# Mutants of an antibody Fv against a YcgL domain-containing protein

Target, a YcgL domain-containing protein from Oxalobacteraceae: MKVDVYKRPDSDGLFSYLVVPHQKPMPQEVTNTDWQLHEQDVNFERDGRRHFTLQSEDAYRQIGEKGYAISHLSERAGDGAA

Starting Fv (numbered sequentially along each chain, with H: for heavy, L: for light and no prefix for the target): VH: QVQLQESGPGLVKPSETLSLTCTVSGGSSSISRYDWGWIRQPPGKGLEWIGSIDGSGYTNYNPSLKSRVTISVDTSKNQFSLKMNSMTAADTAVYYCARILFVESLSTSEYESLAFAYWGQGTLVTVSS VL: QSALTQPPSVSGAPGQRVAISCTGSSANFGDGIDVHWYQQLPRTAPKLLIYGNNKRPSGVPDRFSGSQSGTSASLVITGLQPEDEADYFCQSEDDSLNAEVFGTGTKVTVL

Predicted complex (target, then binder):
């Protein structure tokens, strides 16, 4: 499916991704205002692989249940924010 | 600094279930904010990835082991665990827990690979009849 | 069942250069799949040595370097020292299986 992807840097080099179906607004229940557009109008395949730290089956399950997918905080090496 | 410590039985009988726990302490160590893995090493041999778990409890397993492996988290104890059913002599190994580090690719913004940045000291599990 | 192939052993005298290859298939070296390297000193846990093909964690000397091209990766140790005697493992992924994969391991001996 086509999606827009947002990225939120956190302290200590932690990150998360927010994946929203393309042309849908950011979810109102996501109250953090530091989400930054990372990719727009990209193809997010249900291929059993990982995309933007999200397992594709988990991302599709979340989108079906609540209209978006969000990754947990993940530690990244070499992040420019760190 | 984060510290990981494996605990569990050092001896398991054939066909029994292995149960190991990794206790995470020190530094930035909240189990729900990181990604975790289990890796094993038969004596004198190479490393084998068993599986990973994210802070929400979503798991990914080595396909060759998937039918008999369960990884779980206990946020109240700051622990994550490995259960492996139907143990055989071939499962004799040192078992390591580790914290996962995502590595940004220079070639794509979509994919980050997994590295294992912090390791426990390992615990030897012997499967003996 | 798809371990990455490494030479079983390499050796060098102190001050020499050694190189360790890590070879796989196209499934291990697709877009965004990087190679990581681990050093395992005798009777210790593995330690992350190189990540993202060529990056060193803090505290890893610059005599360790990595590269990746095609379906192969390489770890190079220059200025070989006695404390470099260890086992070295590469790590990649199997893109078709969504699985983490280690190499077969290389023992480095310092003569």
């Amino acid at each position: 499916m086509k999606v827009d992807v947002y990225k939120r840097p956190d302290s200590d080099g932690l990150f998360s991704y927010l994946v929203v179906p393309h042309q849908k607004p950011m979810p109102q229940e996501v109250t953090n205002t530091d989400w930054q557009l990372h990719e727009q109008d990209v193809n997010f395949e249900r291929d059993g692989r990982r995309h933007f730290t999200l397992q594709s089956e988990d991302a599709y399950r979340q989108i079906g249940e609540k209209g978006y997918a969000i990754s947990h905080l993940s530690e990244r090496a070499g992040d420019g924010a760190a | 600094q984060v510290q990981l410590q494996e605990s569990g039985p050092g001896l398991v009988k054939p066909s029994e279930t292995l149960s190991l726990t990794c206790t995470v302490s020190g530094g930035s160590s909240s189990i729900s904010r990181y990604d975790w893995g289990w890796i094993r090493q038969p004596p004198g041999k190479g490393l084998e990835w068993i599986g990973s778990i994210d802070g929400s409890g979503y798991t990914n397993y080595n396909p060759s082991l998937k039918s008999r492996v369960t990884i779980s988290v206990d946020t109240s104890k700051n622990q994550f665990s490995l259960k492996m059913n139907s143990m055989t002599a071939a499962d004799t190994a040192v078992y390591y827990c580790a914290r996962i580090l995502f590595v940004e690719s220079l070639s794509t913004s979509e994919y980050e690979s997994l590295a294992f940045a912090y390791w426990g000291q390992g615990t030897l599990v012997t499967v003996s009849s | 069942q798809s371990a990455l192939t490494q030479p079983p052993s390499v050796s060098g005298a102190p001050g020499q250069r050694v190189a360790i290859s890590c070879t796989g298939s196209s499934a291990n070296f697709g877009d965004g799949i990087d190679v990581h390297w681990y050093q395992q000193l005798p009777r210790t846990a593995p330690k992350l040595l190189i990540y993202g093909n060529n990056k060193r964690p803090s505290g890893v000397p610059d005599r360790f370097s990595g590269s990746q091209s095609g379906t192969s990766a390489s770890l190079v140790i220059t200025g070989l020292q006695p404390e470099d005697e260890a086992d070295y493992f590469c790590q990649s992924e199997d893109d078709s299986l969504n699985a983490e994969v280690f190499g077969t391991g290389t023992k480095v001996t310092v003569l």

All structures and binding effects reported here were predicted by computation, and none was measured.

## 1. H:S109G, L:E100D

Owing to H:S109G and L:E100D, the complex was predicted to weaken relative to the starting baseline. H:Ser109 had hydrogen-bonded to target His38 and Glu39, and L:Glu100 had formed a salt bridge with Arg50. Removing the hydroxyl and shortening the acid may have disturbed these contacts, but the mutant could not be placed reliably on the target.

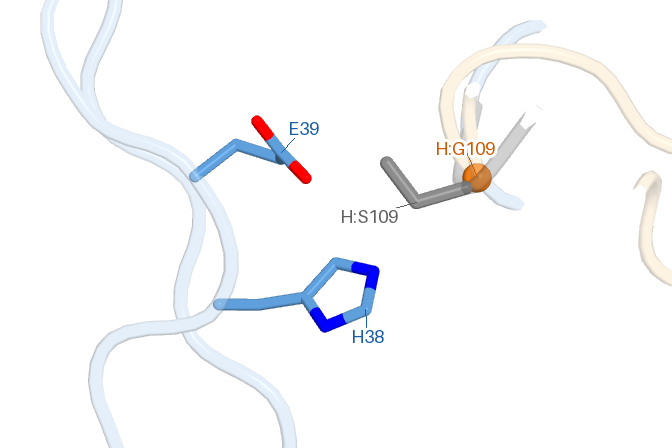
H:S109G near His38 and Glu39, with the old side chain gray, the new one orange and target residues blue. Each close-up shows one of several predicted models, with close polar atoms joined by dashes; some don't hold up in repeat predictions, and the text doesn't count them.

## 2. H:D35N, H:E112T

Carrying H:D35N and H:E112T, the modelled complex appeared more stable than the baseline, and both mutations were kept. In CDR-H3, H:Thr112 gave up the glutamate's contacts with Tyr17 and Arg76 but hydrogen-bonded to the backbone of Arg50 and Thr53. H:Asn35 bonded to the Leu73 backbone in place of Ser74. Short, neutral polar groups may suit these loop backbones, although neither mutation was tested alone.

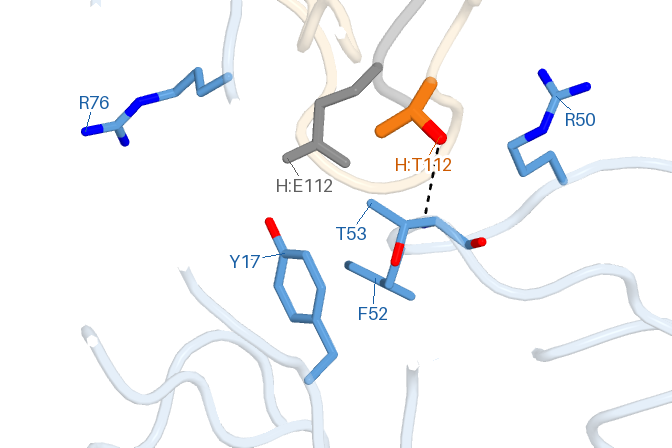
H:E112T with target Tyr17, Arg50, Thr53 and Arg76.

## 3. H:S28L, H:Y34N

For the H:S28L, H:Y34N mutant, predicted binding was worse than the baseline. H:Tyr34 had rested against Leu14 and Glu75, whereas the smaller asparagine only grazed Leu14 and H:Arg33 and H:Asn35 lost hydrogen bonds. Position H:28 remained marginal to Asp12, so loss of the ring was the likelier cause.

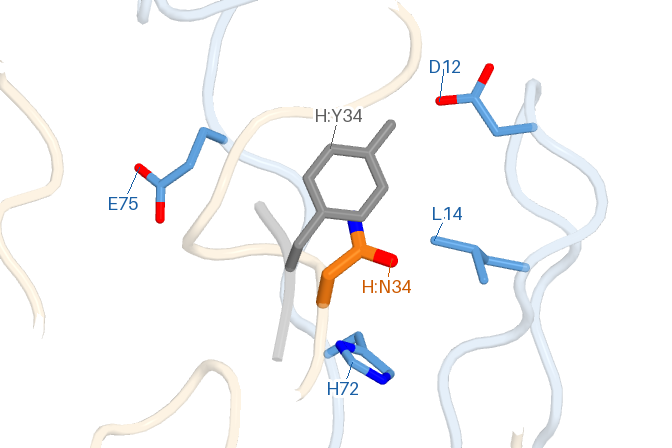
H:Y34N with target Leu14, His72 and Glu75.

## 4. H:N35Y, H:E104I, H:S109H

Given H:N35Y, H:E104I and H:S109H, the Fv was expected to bind far worse. H:Tyr35 lost the bond to Leu73. H:Ile104 exchanged a Lys7 salt bridge and a Tyr17 hydrogen bond for packing against Arg76, while H:His109 traded Glu39 for a backbone bond to His51. The new contacts apparently did not repay the lost polar ones.

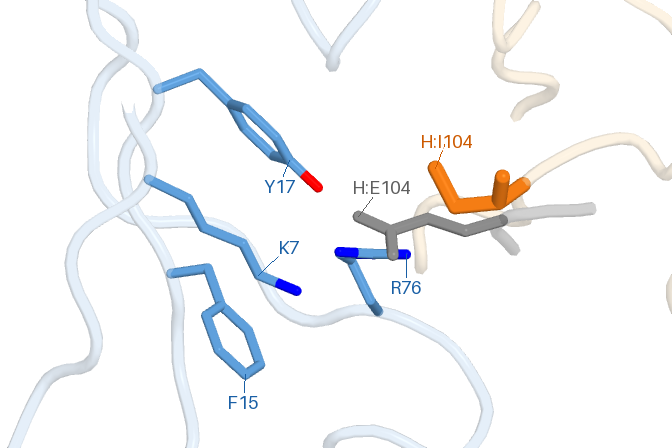
H:E104I with target Lys7, Tyr17 and Arg76.

## 5. H:R99N, H:E110F, L:G32F

With H:R99N, H:E110F and L:G32F, the predicted complex weakened greatly. In the baseline, H:Arg99 paired with Glu75, H:Glu110 engaged His51 and Phe52, and L:Gly32 skirted Arg49. Lost charge pairing or added bulk could have been responsible, but no dependable bound structure emerged to distinguish them.

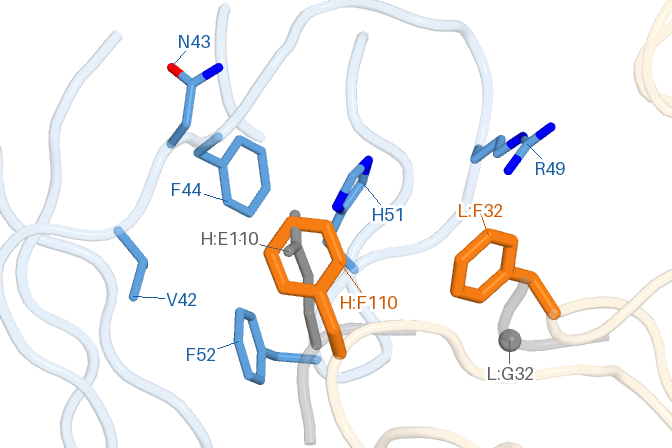
H:E110F and L:G32F with target Arg49, His51 and Phe52.

## 6. H:Y34R, H:T108V

Carrying H:Y34R and H:T108V, the complex was computed to be more stable and became the baseline. H:Arg34 preserved the packing against Leu14 and added a salt bridge to Glu75, plausibly because arginine combines a long aliphatic stem with a positive tip. Neither residue at H:108 touched the target consistently, though an indirect contribution remained possible.

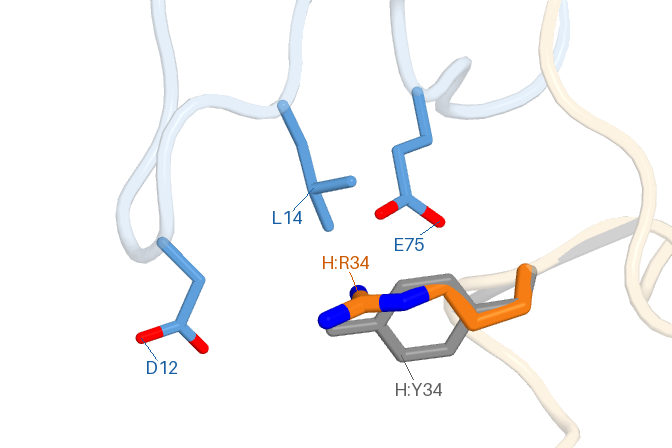
H:Y34R with target Asp12, Leu14 and Glu75.

## 7. H:S113T, H:Y118R

For the H:S113T, H:Y118R mutant, the modelled interface bound worse. H:Tyr118 had brushed Glu75 and the target's C-terminal tail, where arginine found no steady contact. Position H:113 stayed peripheral to Arg50, and H:Arg33 lost its bond to the Ser11 backbone. These small changes did not clearly explain the decline.

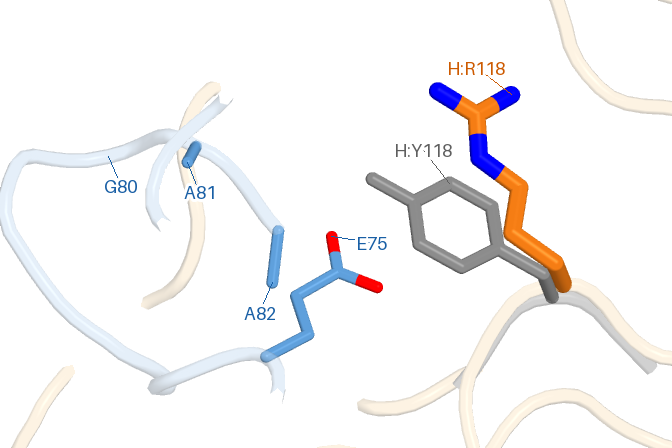
H:Y118R with target Glu75, Gly80, Ala81 and Ala82.

## 8. H:D54E, H:Y58L, H:E110G

Given H:D54E, H:Y58L and H:E110G, the Fv was expected to bind better, and all three were carried forward. H:Glu54 still lay against His72, and H:Leu58 retained contact with Asp58 but not Gln55. H:Gly110 shed the glutamate's side-chain contacts while keeping the backbone bond to Phe52. Nearby, H:Thr112 gained packing against Arg50 and a bond to the Phe52 backbone, and L:Asp95 regained a salt bridge with Arg49. Glycine may have let CDR-H3 settle more closely against this loop.

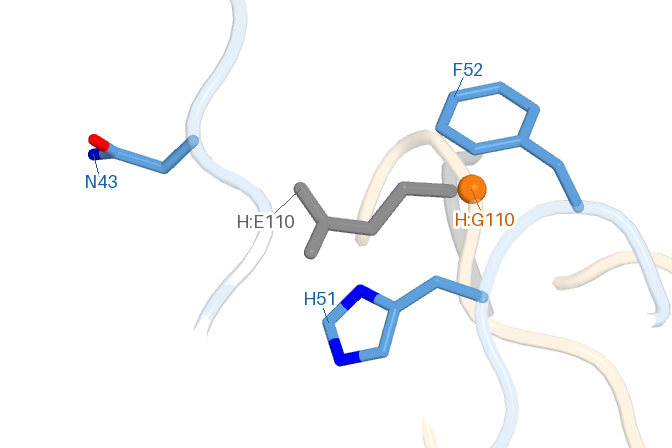
H:E110G with target Asn43, His51 and Phe52.

## 9. H:S32N, H:F102L

Owing to H:S32N and H:F102L, the complex was predicted to weaken sharply. The H:Phe102 ring had spanned Arg50, Thr53 and Ser74. Leucine kept the backbone bonds to Glu75 and Ala77 but packed only against Thr53, suggesting that a broad aromatic face mattered. H:Asn32 also lost a backbone bond to His72.

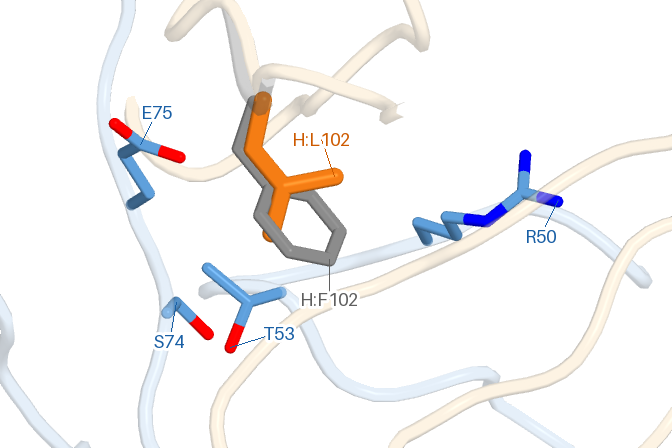
H:F102L with target Arg50, Thr53 and Ser74.

## 10. H:T112V, L:D95A, L:E100Q

Carrying H:T112V, L:D95A and L:E100Q, the modelled complex appeared far less stable than the baseline. Valine, shaped like threonine but lacking its hydroxyl, preserved packing yet lost the hydrogen bonds to Arg50, Phe52 and Thr53. L:Ala95 lost the Arg49 salt bridge, while L:100 had no lasting contact before or after. Either polar loss could have contributed.

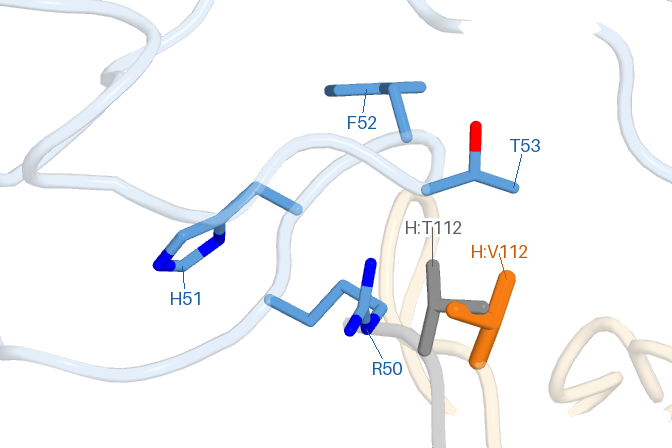
H:T112V with target Arg50, Phe52 and Thr53.

## 11. H:R34Y, H:G110E, H:T112N

For the H:R34Y, H:G110E, H:T112N mutant, computed binding was far worse. H:Tyr34 could not form the Glu75 salt bridge, and H:Asn112 held Thr53 but released Arg50 and Phe52. H:Glu110 recovered its side-chain contacts with His51 and Phe52, evidently without compensating.

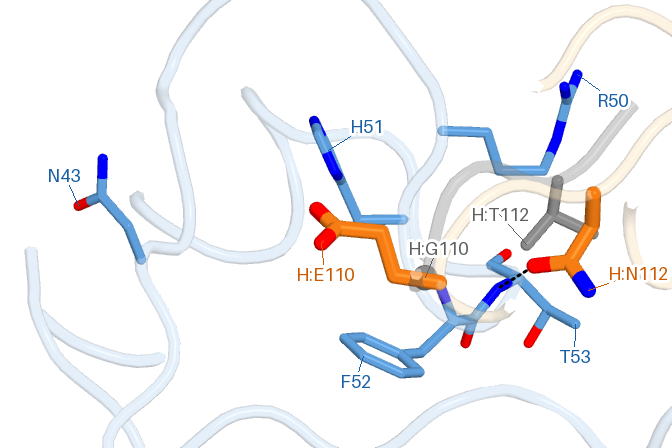
H:T112N and H:G110E with target Arg50 through Thr53.

## 12. H:R33V, H:L114W, L:D95E

Given H:R33V, H:L114W and L:D95E, the Fv was expected to bind much more weakly. H:Val33 retained nonpolar contact with Leu14 and Leu73 but lost arginine's salt bridge to Asp10 and hydrogen bonds to Ser11. H:Trp114 still met Arg50 and L:Glu95 still paired with Arg49, making H:33 the most evident, though unproven, source of the loss.

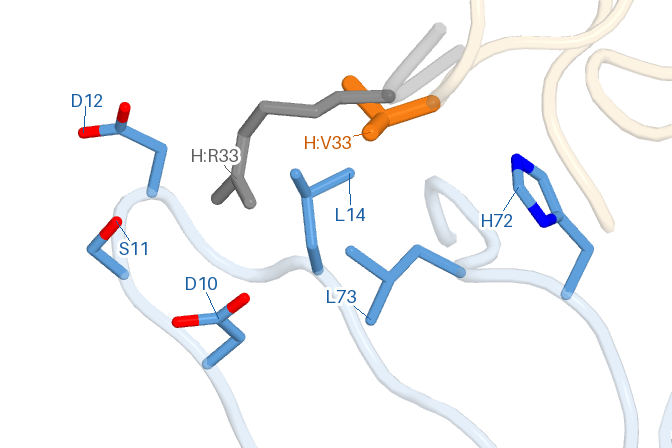
H:R33V with target Asp10, Ser11, Leu14 and Leu73.

## 13. H:N35D, H:F102S, H:T112I

Owing to H:N35D, H:F102S and H:T112I, the predicted complex weakened severely. H:Ser102 touched Phe15 but abandoned the surface the ring had covered. H:Ile112 lay against Phe52 and Thr53 without hydrogen bonding, and H:Asp35 switched from Leu73 to His72. Polarity thus seemed misplaced at both CDR-H3 positions.

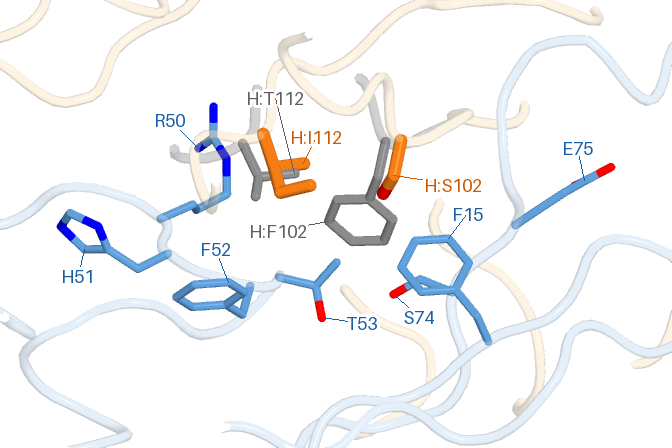
H:F102S and H:T112I with target Phe15, Arg50, Phe52, Thr53 and Ser74.

## 14. H:S56Q, H:Y118F, L:D31F

Carrying H:S56Q, H:Y118F and L:D31F, the modelled complex appeared about as stable as the baseline, which was retained. H:Phe118 stayed against Ala82 but, lacking the hydroxyl, lost the bond to Gly80. H:Gln56 left His72, while L:Phe31 gained a backbone bond to Arg49. These changes were either minor or offsetting.

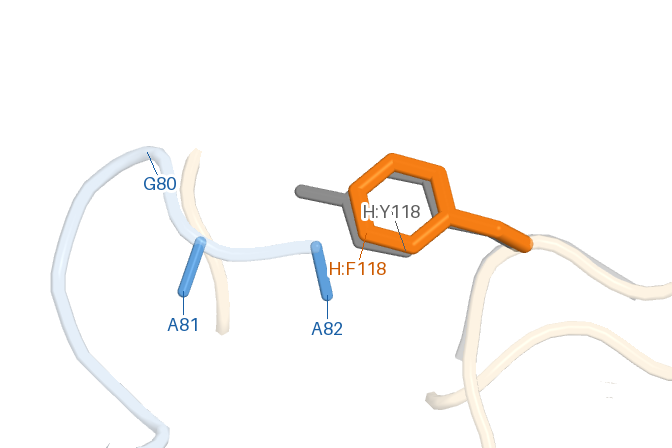
H:Y118F with target Gly80, Ala81 and Ala82.

## 15. H:R34L, H:S109Y, L:D95Q

For the H:R34L, H:S109Y, L:D95Q mutant, the interface was predicted to bind far worse. H:Leu34 and L:Gln95 lost the salt bridges to Glu75 and Arg49, respectively. H:Tyr109 kept a hydrogen bond to Glu39 and added packing there and at Val42, which apparently could not replace the charge pairs.

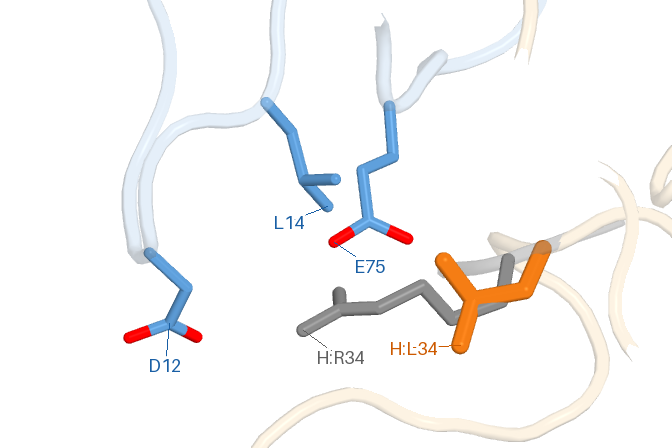
H:R34L with target Asp12, Leu14 and Glu75.

## 16. H:R34Y, H:T112N

Given H:R34Y and H:T112N, the Fv was expected to bind worse. H:Tyr34 again lacked the Glu75 salt bridge, while H:Asn112 kept threonine's hydrogen bonds but not its packing against Arg50. Mutant 11 differed only by also carrying H:G110E and fell further. This favored glycine at H:110, at least in this background, perhaps because it helped H:112 reach the target backbone.

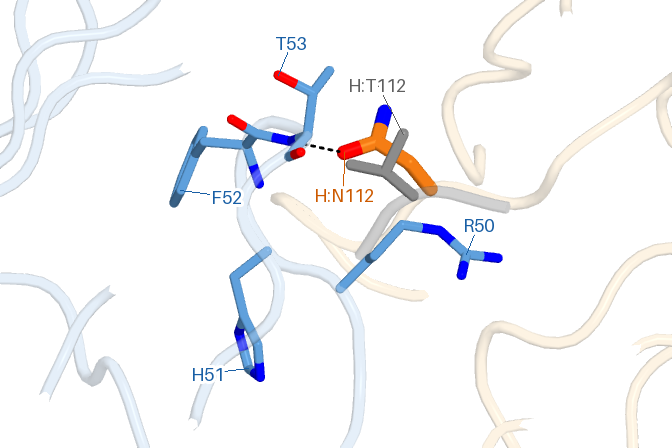
H:T112N with target Arg50, Phe52 and Thr53.

## 17. H:R33Q, H:L58Y, L:D95E

With H:R33Q, H:L58Y and L:D95E, the computed complex weakened greatly. H:Gln33 touched Leu73 but lost Asp10, Ser11 and Leu14, while H:Tyr58 and L:Glu95 preserved the contacts with Asp58 and Arg49. Arginine's charge and reach probably mattered, although both of its replacements were accompanied by L:D95E.

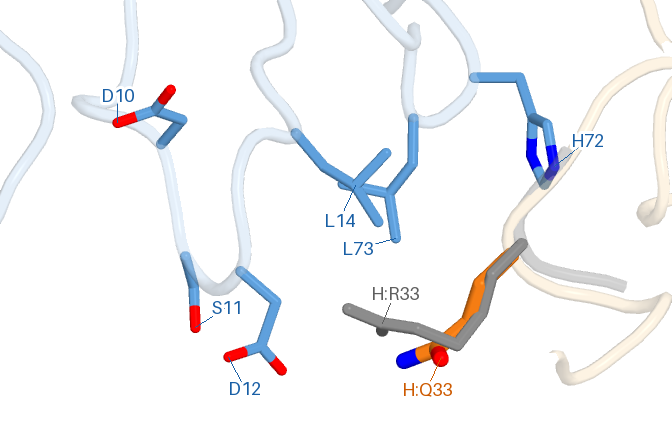
H:R33Q with target Asp10, Ser11, Leu14 and Leu73.

## Final design and target preferences

Mutant 8 was the best design, with predicted binding far better than the start. It carried H:Y34R, H:D35N, H:D54E, H:Y58L, H:T108V, H:E110G and H:E112T, with an unchanged light chain.

Final sequence: VH: QVQLQESGPGLVKPSETLSLTCTVSGGSSSISRRNWGWIRQPPGKGLEWIGSIEGSGLTNYNPSLKSRVTISVDTSKNQFSLKMNSMTAADTAVYYCARILFVESLSVSGYTSLAFAYWGQGTLVTVSS VL: QSALTQPPSVSGAPGQRVAISCTGSSANFGDGIDVHWYQQLPRTAPKLLIYGNNKRPSGVPDRFSGSQSGTSASLVITGLQPEDEADYFCQSEDDSLNAEVFGTGTKVTVL

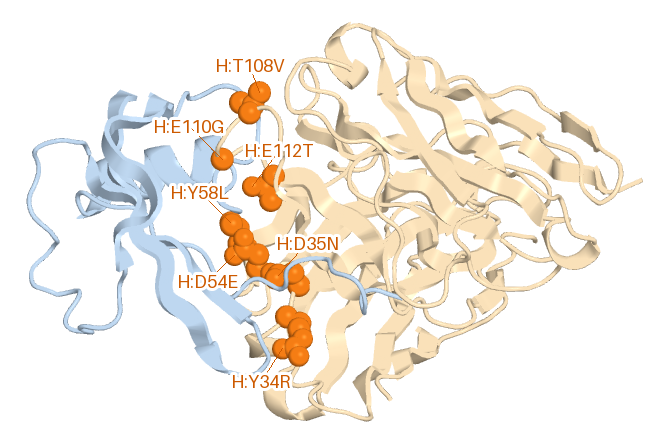
The final complex, with the target pale blue, the Fv pale orange and side chains that differ from the start as orange spheres.

The predictions favored an interface carried by CDR-H1 and CDR-H3, although the grouped mutations left most individual roles inferred. In CDR-H1, they favored long, positive side chains, with H:Arg33 facing Asp10 and H:Arg34 facing Glu75, and a neutral amide at H:35 for the Leu73 backbone. In CDR-H3, they favored an aromatic ring at H:102, glycine at H:110, and threonine at H:112, which offered both packing and hydrogen bonds to the Arg50–Thr53 loop. H:Arg99 and L:Asp95 supplied further charge pairs with Glu75 and Arg49.

The predictions disfavored mutants that neutralized these charges, shrank H:Phe102, or replaced H:Thr112 with a nonpolar residue or asparagine. Extra side-chain contacts at H:109 or H:110 did not rescue such mutants.